# Reading the interface between a nanobody and a tail tube GTA-gp10-like protein

A leucine on a target helix stood out at this site, met by three nanobody side chains in the starting model. The target was a tail tube GTA-gp10-like protein, possibly just one domain of it.

Target: MAIEEKPFPLDVNEARGEVALWVDDVPLVLAAEMGRLSAVSTRLQCKSLNDLFLRLSDVEAAATVAGIELLTVKGKPLEAITKLKLKHFGDCRVAFLAVLAHHFDGEDPGNVEAADKAA

Starting nanobody: QVQLVESGGGSVQAGGSLRLSCAASGKTGNIILMGWFRQAPGKEREGVAALFLADGSKYYADSVKGRFTVSLDNAKNTVYLQMNSLKPEDTALYYCAALVELDDPDDDDLLKIYWGQGTQVTVSA

Folding the sequences together gives this model.
Amino acid sequence: MAIEEKPFPLDVNEARGEVALWVDDVPLVLAAEMGRLSAVSTRLQCKSLNDLFLRLSDVEAAATVAGIELLTVKGKPLEAITKLKLKHFGDCRVAFLAVLAHHFDGEDPGNVEAADKAA
Amino acid sequence: QVQLVESGGGSVQAGGSLRLSCAASGKTGNIILMGWFRQAPGKEREGVAALFLADGSKYYADSVKGRFTVSLDNAKNTVYLQMNSLKPEDTALYYCAALVELDDPDDDDLLKIYWGQGTQVTVSA
């Protein structure tokens, strides 16, 4: 008998733009509530929303830590940060981009795709 | 290469106060946050509070918001946790932690966490 991956143990309200994220064995729920994105932008000293997107899309330790701390609405972000390894940055990036995509719902998604040629 | 030494733990009655200290030494220039975690018997270690060195912003777990304050004395490389209105459920071994951004291109990870030895806090009813 094989056991599939564990179910996600926190309530995720996708209609409100909440996104599930595992960092190691720590479950988190992220959301782009208005004050949270502003706090990340301020922490990273971003000059624009595009700059915020690029910083959260990149493999950058300080930006990823800020995203986990400030975008988490459910779960234990400090515990996740203590277990963060290079192999987790991909999943974090996907979650951050999903949170940003929901926040900019109603804008042309083509601008997001043109912002990073490294993808 | 970062060493952390906690102090200030002890026993108090509910409603009392304690102040924990954590002195950092060694190569401290790449620390991006310093924080406090705790572990009660039979429970997993949980984050309590953290201070981010780039902008001085602070994080608190919901269970301690309004009662605990984290602060930093840059001159002494020392972070403090002021614990007020203590409750029996705050009883735990309290650890200082420092998260360091690694700059070595030969490293497999971008981050390393250093832990102190822990200081006991006991709150009696």

All structures and outcomes here came from prediction, and real binding may differ. Numbering is sequential along each chain, with no antibody scheme applied. Mutations were always in the nanobody, and each variant was compared with the baseline, meaning the best design up to that point.

## 1. F52M, D109S, I113L

This variant scored far below the starting design. Phe52 in CDR2 had rested against the target's Arg43, Val65 and Glu69. In CDR3, Asp109 had formed a salt bridge with target Lys85 and a hydrogen bond to the Leu86 backbone, while Ile113 met target Thr82. No reliable binding arrangement emerged, so the responsible mutation could not be identified.

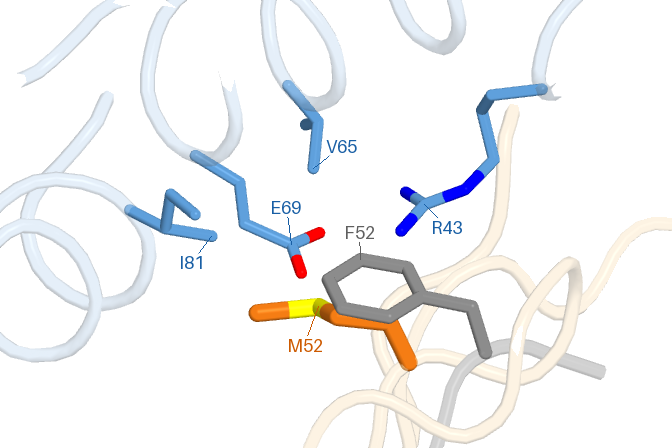
F52M near target Arg43, Val65 and Glu69, with the old side chain gray, the new one orange and target residues blue. These views use one predicted model apiece and draw its polar contacts as dashes; only those that persist from model to model count as bonds in the text.

## 2. I32D, S57I, D109N

Predicted binding was sharply reduced. Ile32 in CDR1 had only grazed target Val65, and Ser57 in CDR2 had hydrogen-bonded to target Arg43. Isoleucine lacks that hydroxyl, and asparagine lacks the charge Asp109 offered target Lys85. Without a trustworthy model of the complex, these remained possible explanations only.

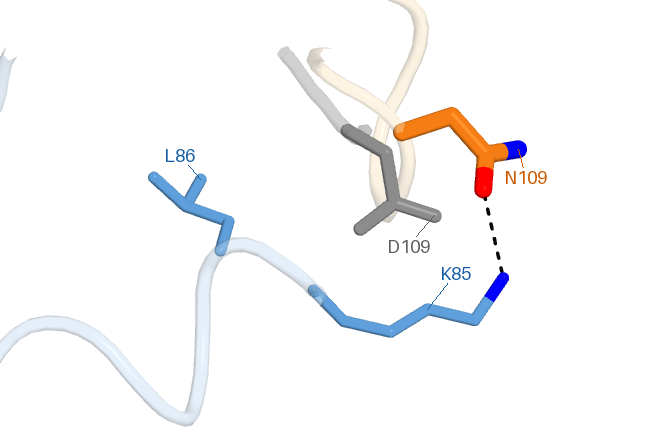
D109N beside target Lys85 and Leu86.

## 3. F52Y, Y59W

The calculation disfavored this CDR2 pair. Trp59 kept the tyrosine's contacts with target Glu69, Pro77 and Leu78, but Tyr52 held only target Arg43, losing Val65 and Glu69. Asp109 also lost its backbone hydrogen bond. The larger side chains may have shifted the fit, though neither was tested alone.

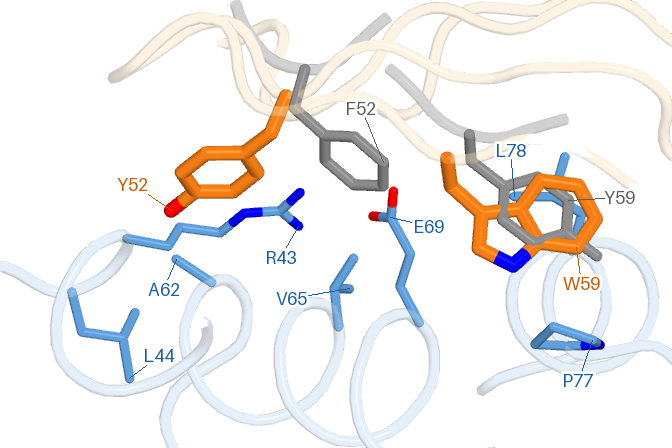
F52Y and Y59W among target Arg43, Val65, Glu69, Pro77 and Leu78.

## 4. L110W

Tryptophan was predicted to be tolerated, with no clear gain, and was not kept. It preserved this CDR3 leucine's contacts with target Leu86 and Phe89 and added Val59, Glu60 and Ala61. Next door, Asp109 lost its packing against target Lys85 and its backbone hydrogen bond, perhaps cancelling the benefit.

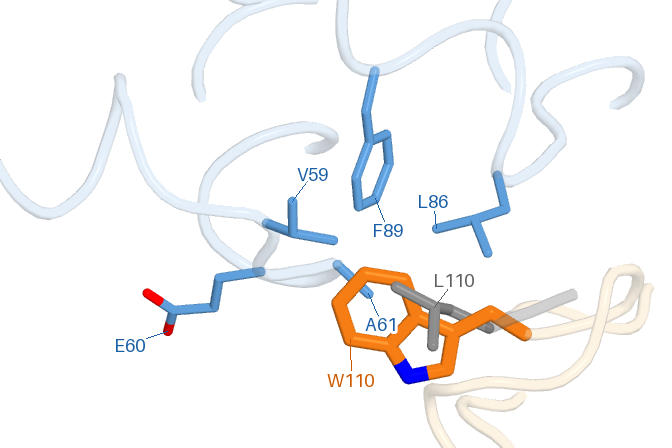
L110W with target Val59, Glu60, Ala61, Leu86 and Phe89.

## 5. A50L, L110V, L111F

Together these were predicted to be very damaging. Ala50 in CDR2 had sat against target Leu78, Leu110 against target Leu86 and Phe89, and Leu111 against target Ala61 and Leu84. All three stayed hydrophobic, yet the model could not place the nanobody reliably, suggesting that shape mattered too.

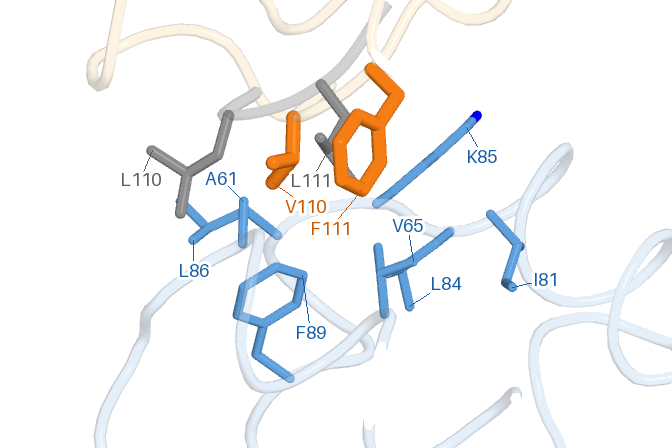
L110V and L111F near target Ala61, Leu84, Leu86 and Phe89.

## 6. F52Q, D109Y, L110I

This combination fell far below the baseline in the calculation. It removed the ring beside target Arg43, removed the charge facing target Lys85 and moved the side chain's branch point next to target Phe89. The resulting complex was too uncertain to separate these effects.

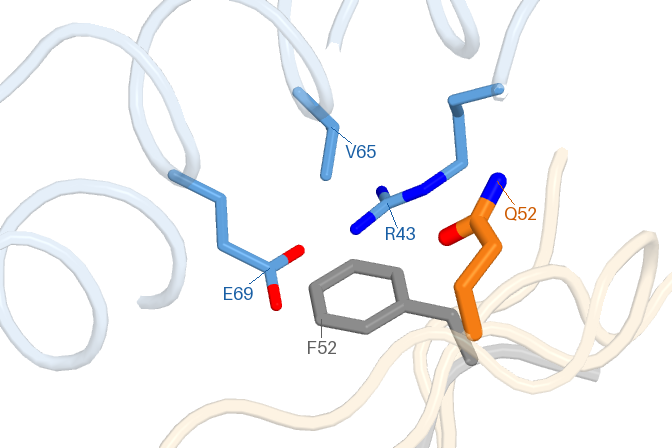
F52Q near target Arg43, Val65 and Glu69.

## 7. S57Y, Y59G, L110K

The complex was predicted to be strongly destabilized. Glycine removed the ring covering target Pro77 and Leu78, lysine put a charge at a hydrophobic contact, and tyrosine replaced the small serine beside target Arg43. Any could have contributed, and no dependable arrangement was found.

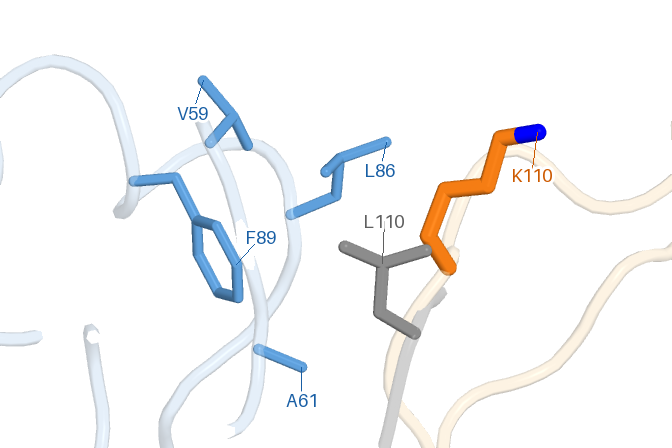
L110K near target Leu86 and Phe89.

## 8. A50M

On its own, this mutation scored far below the baseline. Alanine's methyl group had touched target Leu78, and with methionine the model found no convincing placement. With Phe37 and Tyr59 around the same leucine, there was probably little spare room, which would also fit the variant containing A50L.

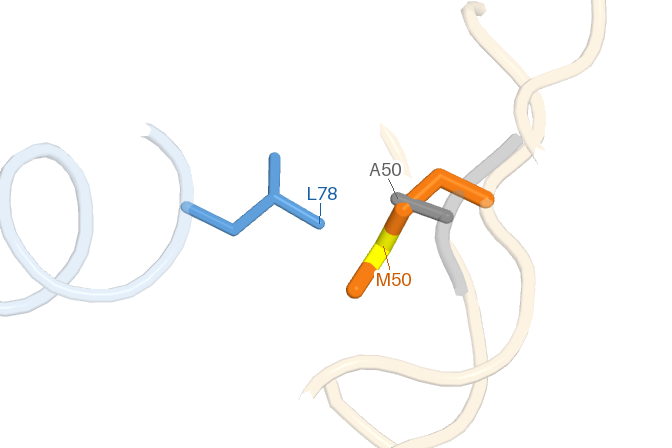
A50M beside target Leu78.

## 9. K58T, K112A

The calculation favored this pair, which became the baseline. Position 58 in CDR2 only brushed target Glu69 before and after, and position 112 in CDR3 had no consistent target contact in either form. Two positive charges were removed, but the contacts did not explain the gain.

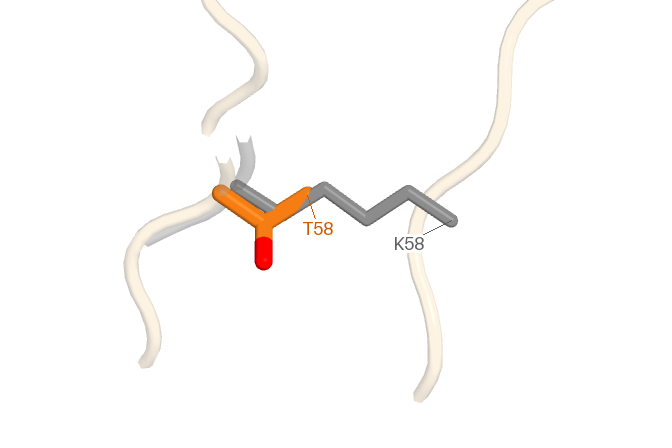
K58T, with no target residue close enough to draw.

## 10. L110E

Glutamate reduced predicted binding. It still reached target Leu86 but lost Phe89. A carboxylate is a poor partner for nonpolar side chains, so this patch appeared to prefer a hydrophobic residue, consistent with the tolerated tryptophan.

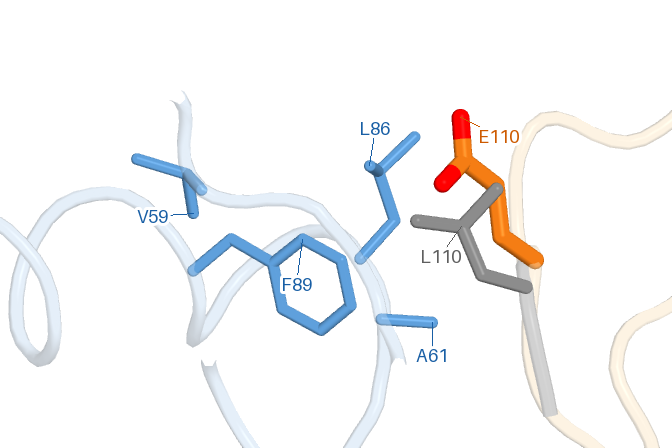
L110E near target Leu86 and Phe89.

## 11. I32T, L33I, I113Y

These mutations were heavily disfavored by the calculation. Tyr113 kept target Thr82 and added packing and a backbone hydrogen bond with Ile81, while Asp109 recovered a salt bridge absent from this baseline. However, Thr32 and Glu101 both lost target Ala61, and Ile33 in CDR1 remained marginal. The new polar contacts did not rescue the variant.

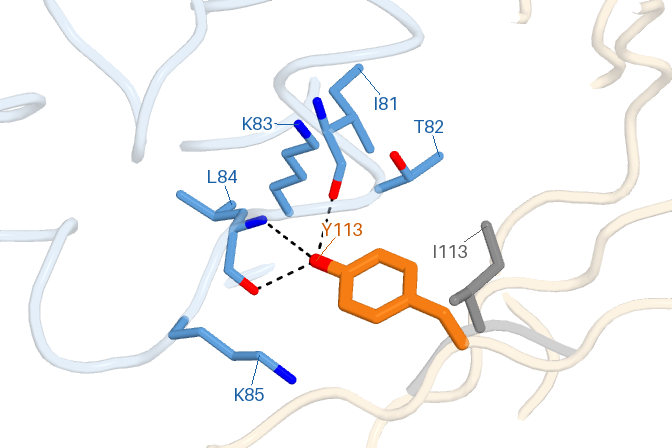
I113Y beside target Ile81 and Thr82.

## 12. F52W, Y59K, I113F

The prediction marked this set as severely damaging. It enlarged the side chains facing target Arg43 and Thr82, and replaced the ring over target Pro77 and Leu78 with a flexible, charged chain. Crowding or lost packing was plausible, but there was no reliable complex to inspect.

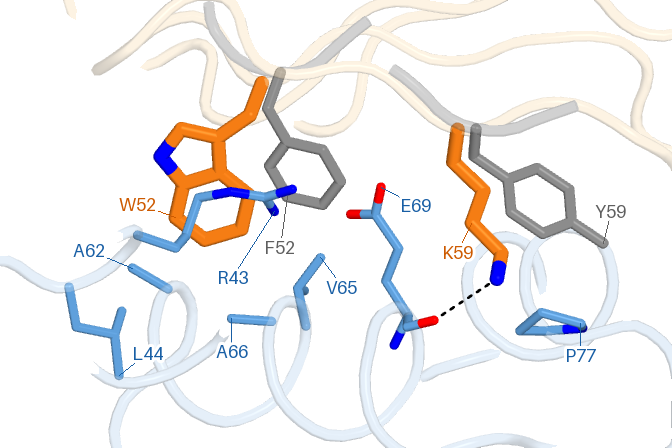
F52W and Y59K near target Arg43, Val65, Glu69 and Pro77.

## 13. T58N, E101D, D109A

This variant scored below the baseline. Asn58 lost a faint contact with target Glu69, and the shorter Asp101 in CDR3 hardly reached target Ala61. Ala109 gave up both the packing against target Lys85 and the hydrogen bond to the Leu86 backbone. Shortening the two acidic residues may have loosened CDR3.

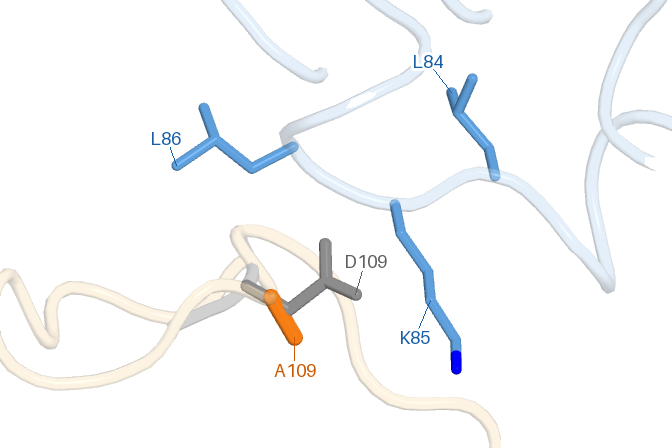
D109A near target Leu84, Lys85 and Leu86.

## 14. L33F

Predicted binding improved greatly, and this variant became the baseline. Leu33 had only skimmed target Leu78 and Ile81, whereas phenylalanine packed against Leu78. The larger ring probably filled space that leucine had left open. Elsewhere, Asp109 regained its salt bridge and Phe52 lost target Val65.

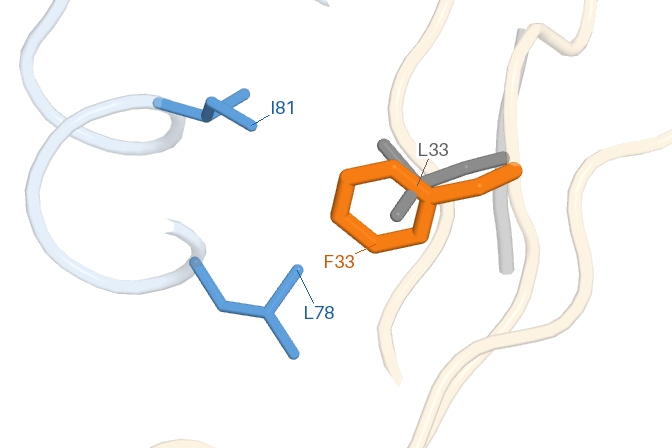
L33F with target Leu78 and Ile81.

## 15. T28L, S57G, D108E

The trio was predicted to be advantageous and was carried forward. Position 28 in CDR1 still made no lasting contact, position 108 in CDR3 still just grazed target Leu86, and Gly57 gave up serine's hydrogen bond to target Arg43. That bond was apparently dispensable here, though the contacts left the improvement unexplained.

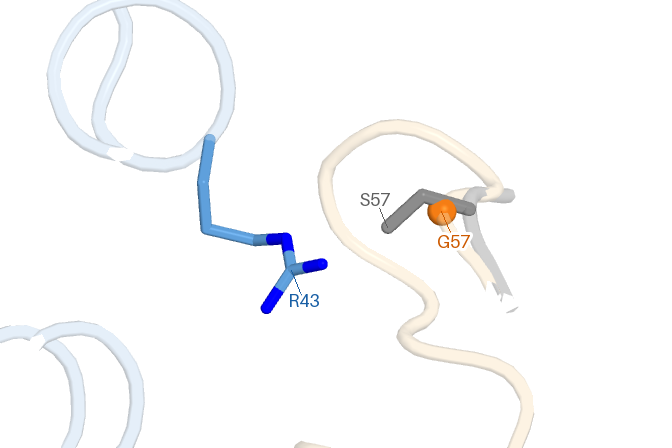
S57G beside target Arg43.

## 16. I32Y

Tyrosine was predicted to destabilize the complex. Ile32 had been lying against target Val65, while the ring met target Ala61 and Ala62 instead. Glu101 lost its own contact with Ala61, suggesting that the bulkier residue displaced a neighbor.

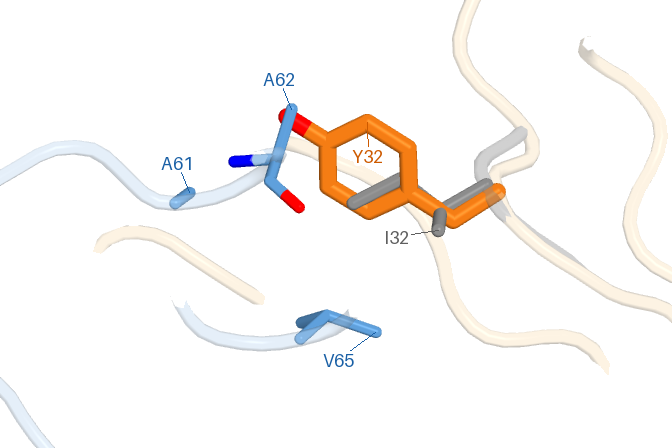
I32Y near target Ala61, Ala62 and Val65.

## 17. F33V, D109M

This pair scored far below the baseline. Val33 lost target Leu78 and only brushed Val65, while Met109 kept none of aspartate's contacts. Leu99 in CDR3 also lost target Ile81, although Phe52 regained Val65. The result fitted a need for the ring at 33, but both mutations could have contributed.

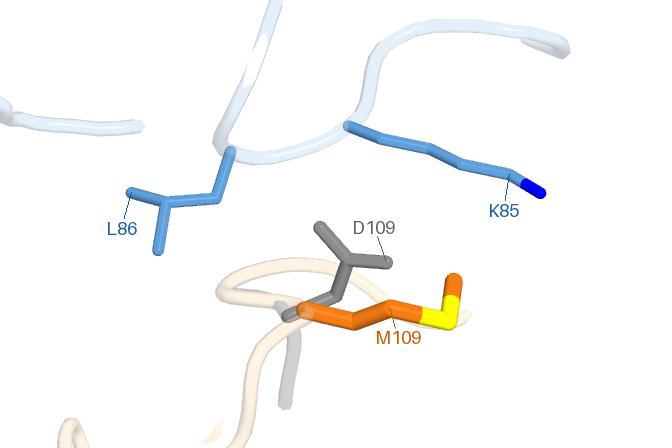
D109M near target Lys85 and Leu86.

## 18. E108Y

Predicted binding was essentially unchanged, so the baseline stayed. Glutamate and tyrosine both made only glancing contact with target Leu86, which probably explains why such different side chains were interchangeable.

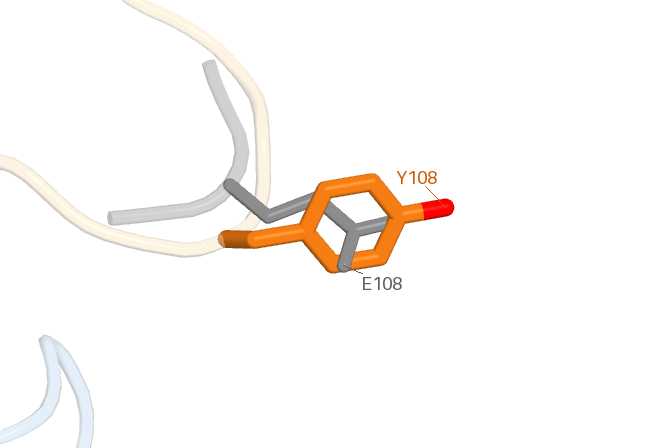
E108Y, with no target residue near enough to show.

## What the target wants from a binder

The best design was variant 15, carrying T28L, L33F, S57G, K58T, D108E and K112A. It scored far above the start, with a confidently modelled interface.

Final nanobody: QVQLVESGGGSVQAGGSLRLSCAASGKLGNIIFMGWFRQAPGKEREGVAALFLADGGTYYADSVKGRFTVSLDNAKNTVYLQMNSLKPEDTALYYCAALVELDDPDDEDLLAIYWGQGTQVTVSA

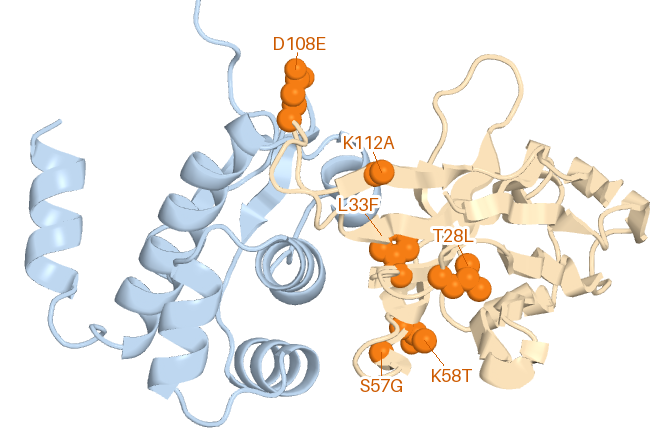
The final complex, with the target pale blue, the nanobody pale orange and side chains that differ from the start as orange spheres.

The predictions favored a close hydrophobic fit around target Leu78, with aromatic rings at nanobody positions 33, 37 and 59 and a small alanine at 50. Phenylalanine at 33 was the only improvement isolated to one mutation. Nearby, the Gly47 backbone hydrogen-bonded to target Glu79, and Ile113 and Trp115 covered target Thr82.

Along CDR3, the calculation preferred a sizeable hydrophobic residue at 110 for target Leu86 and Phe89. Leu99 and Leu111 supplied further nonpolar contacts, and Ile32 in CDR1 suited target Val65 better than tyrosine did.

The favored designs also kept Phe52 and the salt-bridging Asp55 at target Arg43, and Asp109 at target Lys85 and the Leu86 backbone. Every variant replacing Phe52 or Asp109 scored lower, but always with other mutations present, and Asp55 was never varied. The clearest things to avoid, according to the predictions, were bulk at 50, a negative charge at 110 and a large ring at 32.